# Designing a nanobody against a NifU family protein

The target is a NifU family protein from Actinomycetota.

Target sequence: MLDEATIVLALDEVRSLVQADGGDMELVGLDADSVRLRLVLEGASCEECVMPRDFLEQIALDVLKRNVPGVAAVSIDDPREHPGYVPSEH

Starting nanobody, numbered sequentially: EVQLVESGGGLVQPGGSLTLSCAASGFIFSINVMAWYRQAPGKKRELVAGVSRRGRTYYMDSVKGRFTISRDNAKNSVYLQMNSLRAEDTAVYYCAASDWLRGGEPYWGQGTLVTVSS

Predicted complex (target, then binder):
């Protein structure tokens, strides 16, 4: 069973990585062994400079597995992959 | 056509050093992340280190303080300086790079073997 408070604390390392570019990361939900996150880009001056979803998912999974027993998967909702997204540096 | 070409693998004694290099070509858009992964026999491929276009770095815990990733954006190249090598660092090392397309799914090199043995 995943504990939300422990997950939030473990995510500080991942959040700091995207916060350096003005973004953030939010916990959206927990399932039995999966953590659902959302990438927040409203504060970012260069949205396409923030690491891509695939790479961020791998980092988040590594960080969470080290700190929280039972985590097996992470998914990130990345607004840059939503229909209609237009990159700022096109 | 996108190509990633690794070099620098080889046989080294424990405690030794080795530098891996990778050059990317054929990308139409700016490369966002360049990274090194490794795969030891019988194990899953794992992310070793990565670096973003703006120089943000990530390292797996077991290599922190021993490995340094760096990149040269003008040459679309990434390097991995490996110091204080241990037997458990033995693996095929893969260069990876992604632009913004396809959710950031990486392109992969062919791999270069690093063997740490006395």
């Amino acid at each position: 069973m995943l504990d939300e408070a422990t997950i939030v604390l473990a995510l500080d390392e991942v959040r700091s990585l995207v916060q350096a570019d003005g973004g953030d990361m939010e916990l959206v939900g927990l399932d039995a062994d999966s953590v659902r996150l959302r990438l927040v880009l409203e504060g970012a001056s260069c949205e396409e400079c923030v690491m891509p979803r695939d790479f961020l998912e791998q980092i988040a999974l590594d960080v969470l597995k080290r700190n929280v027993p039972g985590v097996a998967a992470v998914s990130i909702d990345d607004p840059r992959e939503h229909p209609g997204y237009v990159p700022s540096e096109h | 056509e996108v190509q990633l070409v690794e070099s620098g693998g080889g046989l080294v004694q424990p405690g030794g050093s080795l530098t891996l290099s990778c050059a990317a070509s054929g990308f139409i858009f700016s490369i966002n992340v360049m990274a090194w992964y490794r795969q030891a026999p019988g194990k899953k491929r794992e992310l070793v280190a990565g670096v973003s276009r703006r120089g943000r770095t990530y390292y797996m815990d077991s290599v922190k303080g021993r490995f340094t990733i760096s990149r040269d954006n003008a040459k679309n190249s990434v390097y991995l300086q490996m110091n204080s090598l241990r037997a458990e660092d033995t693996a095929v090392y893969y260069c990876a790079a992604s632009d913004w397309l396809r959710g950031g799914e990486p392109y992969w090199g062919q791999g270069t073997l690093v063997t740490v043995s006395s």

All structures and outcomes here are computed predictions, untested by experiment.

## Y58H

Problem: In the binder's CDR2, Y58 touches target I59 and hydrogen-bonds to D62. Can histidine do this job?

Solution: The design ranks worse. H58 keeps I59 but loses the D62 bond, the likely cost.

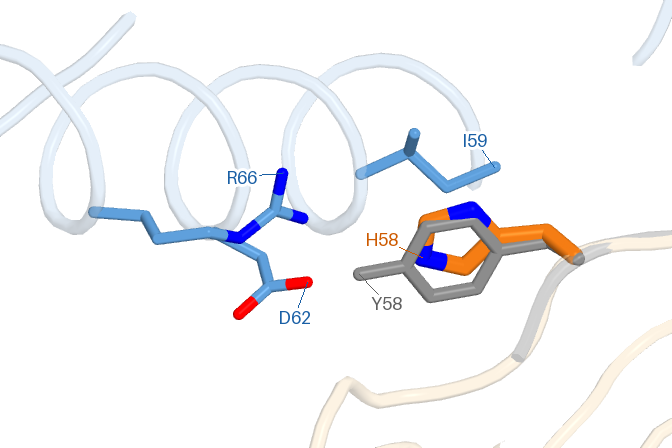
Y58H (old side chain gray, new orange) beside target I59, D62 and R66 (blue). Each close-up shows one of several predicted models, with close polar atoms joined by dashes; a bond that most other predictions lack is treated as absent in the text.

## D99T, W100Y, G103K

Problem: In CDR3, D99 has no stable partner, W100 lies against target E48, R80 and Y85, and G103 grazes target R53, D54 and E81. What follows from mutating all three?

Solution: This design ranks better and becomes the template. T99 brushes P52, Y100 adds a hydrogen bond to E48, and K103 touches E81 while its backbone bonds to target R53. Binder S98 gains a bond to D54, though N32 and Y37 lose theirs. The mutations share the credit.

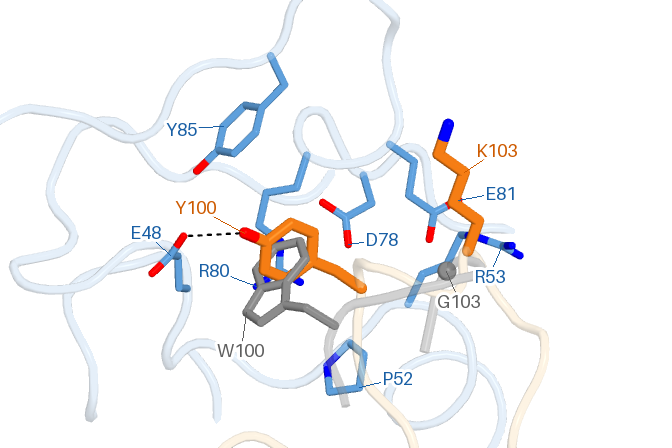
W100Y and G103K near target E48, R53, R80, E81 and Y85.

## R56H, S98K, K103W

Problem: CDR2's R56 bonds to target A20's backbone and salt-bridges D21, while S98 and K103 engage target D54, R53 and E81. How do these replacements fare?

Solution: They rank far worse. No reliable binding pose emerges, so contacts cannot explain why.

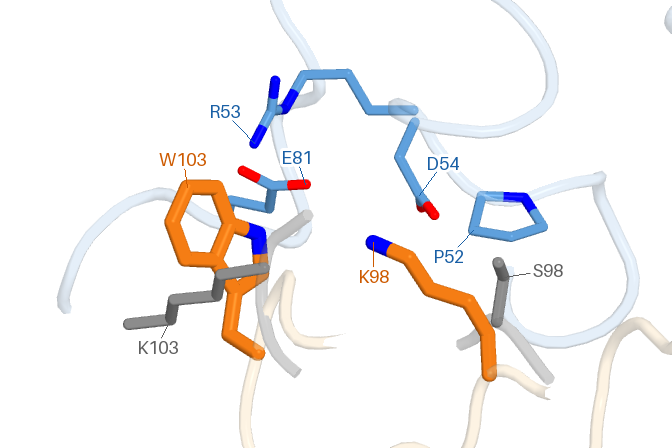
K103W and S98K, laid onto the template's pose, near target R53, D54 and E81.

## R56F, Y58L, K103W

Problem: Binder R56 holds target A20 and D21, Y58 holds I59 and D62, and K103 meets target R53 and E81. What if all three become more hydrophobic?

Solution: Predicted affinity falls sharply, and the nanobody's placement is uncertain. Lost polar partnerships may contribute.

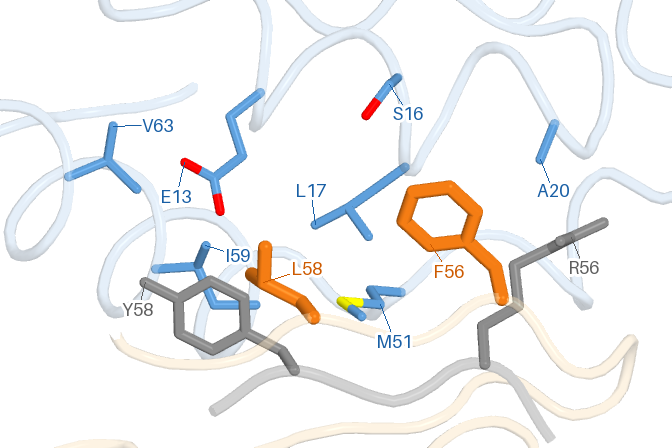
Y58L and R56F near target L17, A20, M51 and I59.

## R54S, T57N, Y100W

Problem: In CDR2, R54 salt-bridges target D21 and touches C49, while T57 has no lasting contact. CDR3's Y100 bonds to target E48. What do these mutations change?

Solution: The design ranks far worse. S54 hydrogen-bonds to D21 but leaves C49, and W100 reaches P87 but loses the E48 bond. Binder R56 also loses its bonds to A20 and D21, so both loops are plausibly less well anchored.

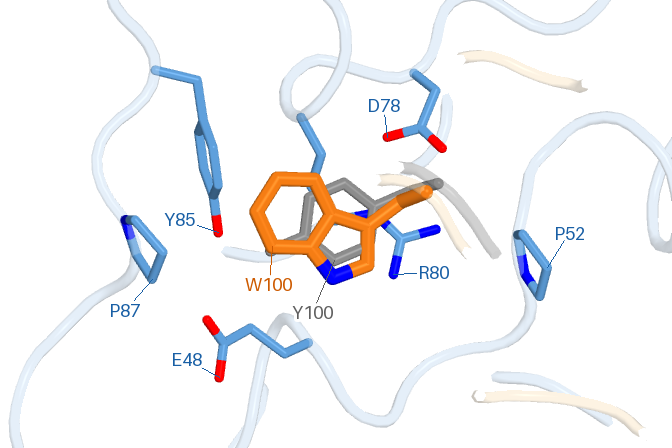
Y100W among target E48, R80, Y85 and P87.

## V33E, R54Y, K103E

Problem: CDR1's V33 rests against target M51, P52 and F55, R54 pairs with target D21, and K103 touches target E81. How are two acids and a ring received?

Solution: They are expected to reduce affinity greatly, and no dependable pose is found. Glutamate may suit neither the hydrophobic patch nor acidic E81.

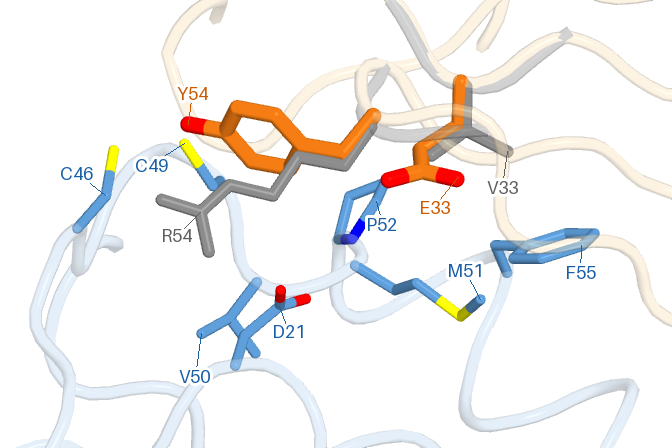
R54Y and V33E, laid onto the template's pose, near target D21, M51, P52 and F55.

## R54T

Problem: Binder R54 has its salt bridge to target D21 and its contact with C49. What happens with a small, neutral threonine?

Solution: It ranks better, giving a new template. T54 hydrogen-bonds to D21 and nestles against both D21 and C49, while binder Y58 gains target V63. Close fit seems to matter more here than charge.

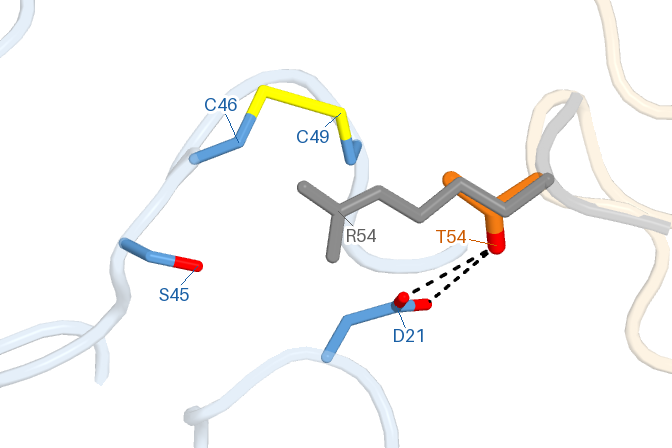
R54T beside target D21 and C49.

## V33F

Problem: Binder V33 meets target M51, P52 and F55. Does this patch want a larger hydrophobic group?

Solution: The mutation is expected to reduce affinity. F33 adds C49 and V50, but binder Y37, L47 and S52 lose Q58, F55 and M51 respectively. Despite other gains, the ring probably disturbs its neighbours' fit.

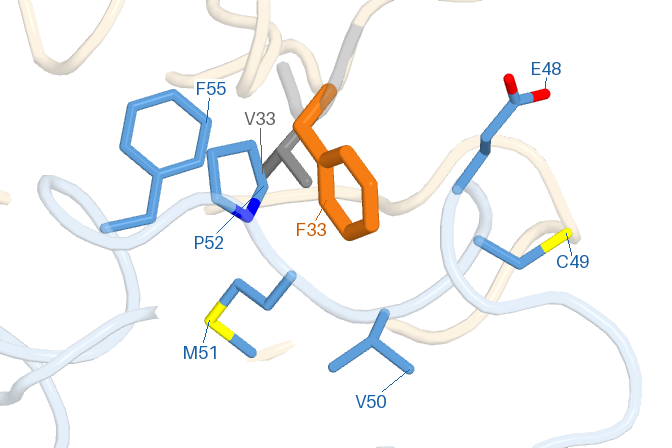
V33F against target C49, V50, M51, P52 and F55.

## K103R

Problem: Binder K103 touches target E81 and bonds through its backbone to target R53. Does arginine behave differently?

Solution: The ranking is essentially unchanged, and the template keeps lysine. R103 makes the same contacts, suggesting either long, positive side chain serves.

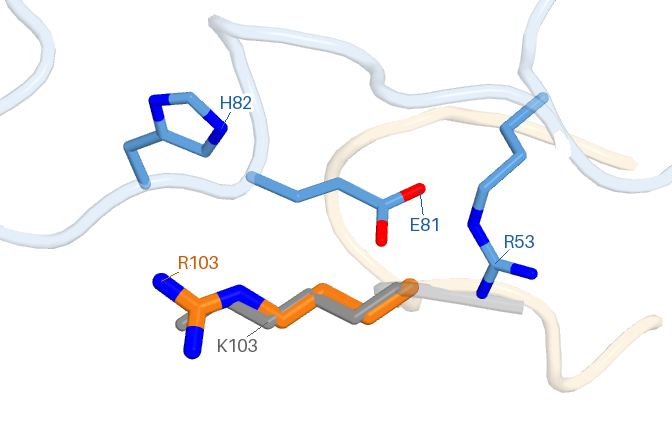
K103R beside target R53 and E81.

## N32Y, T54R, L101R

Problem: CDR1's N32 and CDR3's L101 lack stable partners, while T54 fits against target D21 and C49. What do three larger residues bring?

Solution: The design ranks worse. Y32 finds no partner, R101 salt-bridges E48, and R54 regains its D21 bridge. Binder A35 loses F55, and Y58 loses a bond to R66. Undoing R54T probably explains part of the decline.

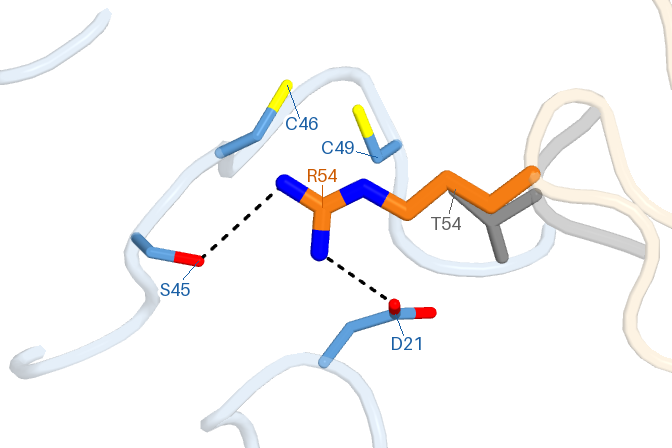
T54R beside target D21 and C49.

## Y58L, S98W, K103H

Problem: Binder Y58 now touches target L17, I59 and V63 and bonds to D62 and R66. S98 bonds to target D54, and K103 meets target R53 and E81. What does replacing them do?

Solution: The design ranks far worse, and the pose shifts. L58 contacts L17, M51, F55 and I59, W98 leans on P52 and D54, and H103 only skims E81. All three lose their hydrogen bonds, a likely cause.

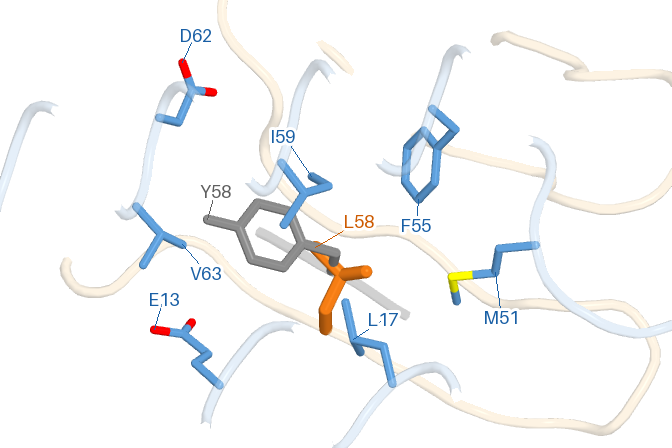
Y58L among target L17, M51, F55, I59 and D62.

## Y58Q

Problem: Binder Y58 spans target L17, I59, V63, D62 and R66. Can glutamine, also a hydrogen bonder, substitute?

Solution: It is expected to reduce affinity sharply. Q58 touches L17, M51 and F55 but bonds to neither D62 nor R66, and binder T54 loses its D21 bond. Tyrosine's ring apparently both packs and positions the hydroxyl.

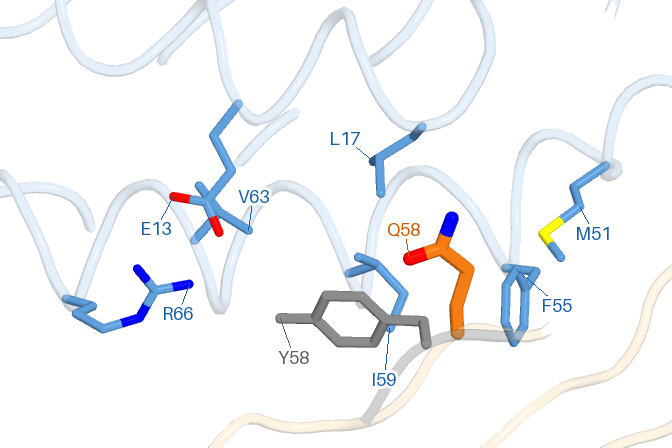
Y58Q among target L17, M51, F55, I59 and R66.

## N32H, Y100W, K103G

Problem: Binder N32 has no stable contact, Y100 bonds to target E48, and K103 touches target E81. What if two revert while N32 becomes histidine?

Solution: The result ranks far worse. H32 stays unengaged, W100 keeps its packing without the E48 bond, and G103 leaves E81. Binder Y37 also loses Q58. These losses may add up.

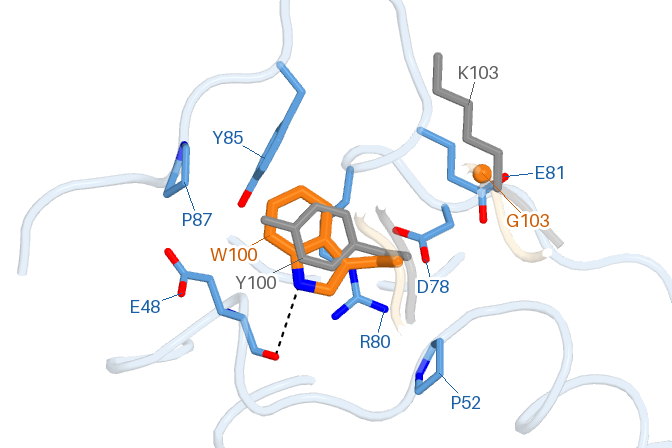
Y100W and K103G near target E48, R80, E81 and Y85.

## K103G

Problem: Binder K103 meets target R53 through its backbone and also touches E81. Is its side chain needed?

Solution: Glycine ranks worse. The backbone bond survives, but the E81 contact goes, and binder R53 releases E48 and C49. The side chain seems useful, and the previous design's steeper fall suggests a further cost from N32H, Y100W or both.

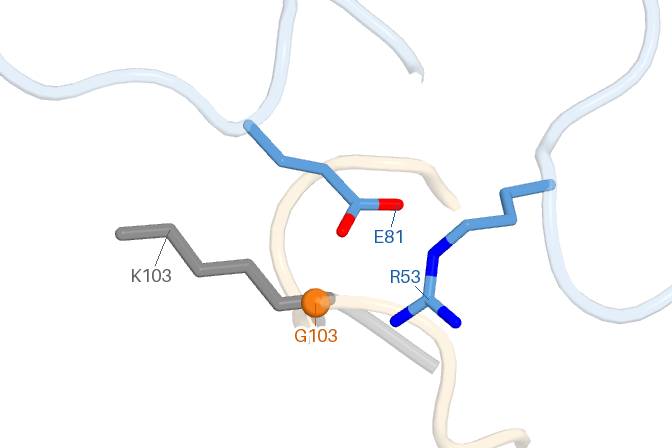
K103G beside target R53 and E81.

## V33Y, R53S, Y58F

Problem: Binder V33 touches target M51, P52 and F55, CDR2's R53 holds target E48 and C49, and Y58 bonds to target D62 and R66. How does this combination fare?

Solution: It ranks far worse, with no trustworthy pose. Extra bulk at 33 and the missing hydroxyl at 58 are possible causes, but neither is isolated.

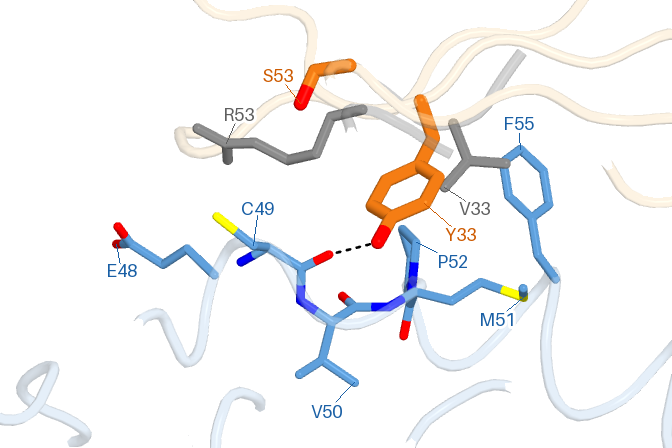
V33Y and R53S near target E48, C49, M51 and F55.

## R56A, S98D, Y100S

Problem: Binder R56 bonds to target A20 and D21, S98 to D54, and Y100 to E48. What comes of shortening two side chains and adding an acid?

Solution: The design ranks worse. A56 only brushes L17, A20 and M51, S100 retains just R80, and D98 touches P52 close to negative D54. Lost bonds and repulsion probably outweigh binder N32's new bonds to the target backbone.

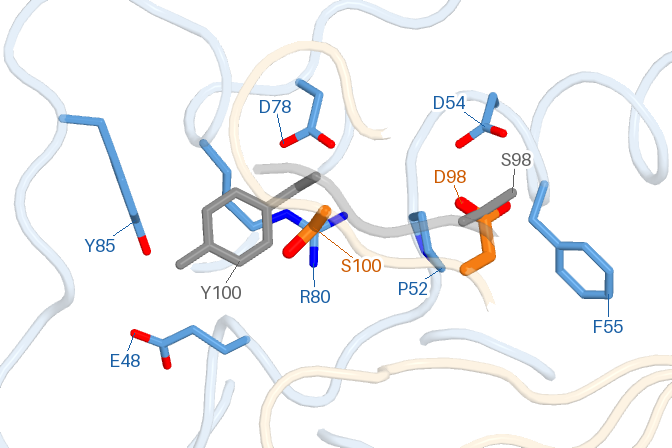
Y100S and S98D near target E48, D54, R80 and Y85.

## What the predictions favor

The best design carries R54T, D99T, W100Y and G103K, and ranks far better than the start, with a confidently modelled interface.

Final sequence: EVQLVESGGGLVQPGGSLTLSCAASGFIFSINVMAWYRQAPGKKRELVAGVSRTGRTYYMDSVKGRFTISRDNAKNSVYLQMNSLRAEDTAVYYCAASTYLRKGEPYWGQGTLVTVSS

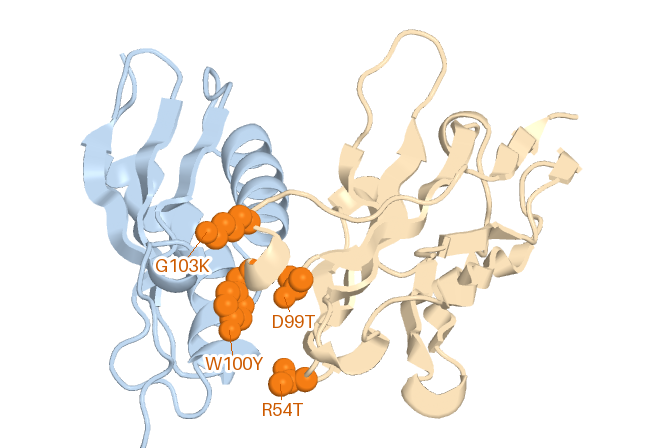
The final complex, target pale blue and binder pale orange, with mutated side chains as orange spheres.

Single mutations give the clearest lessons. The predictions favor tyrosine at binder position 58, combining hydrophobic packing with bonds to target D62 and R66. They prefer compact valine at 33 against target M51, P52 and F55, threonine at 54 against target D21 and C49, and lysine or arginine at 103 beside target E81.

Combined mutations suggest, less firmly, keeping binder R53 and Y100 for target E48, R56 for A20 and D21, and a small polar residue at 98 for D54. Framework Y37 and L47, never mutated here, cover target Q58 and F55.

The predictions discourage bulk or negative charge at 33, large or charged residues at 98, glycine at 103, and every tested replacement of Y58. An added contact or salt bridge need not enhance predicted affinity when the surrounding fit suffers.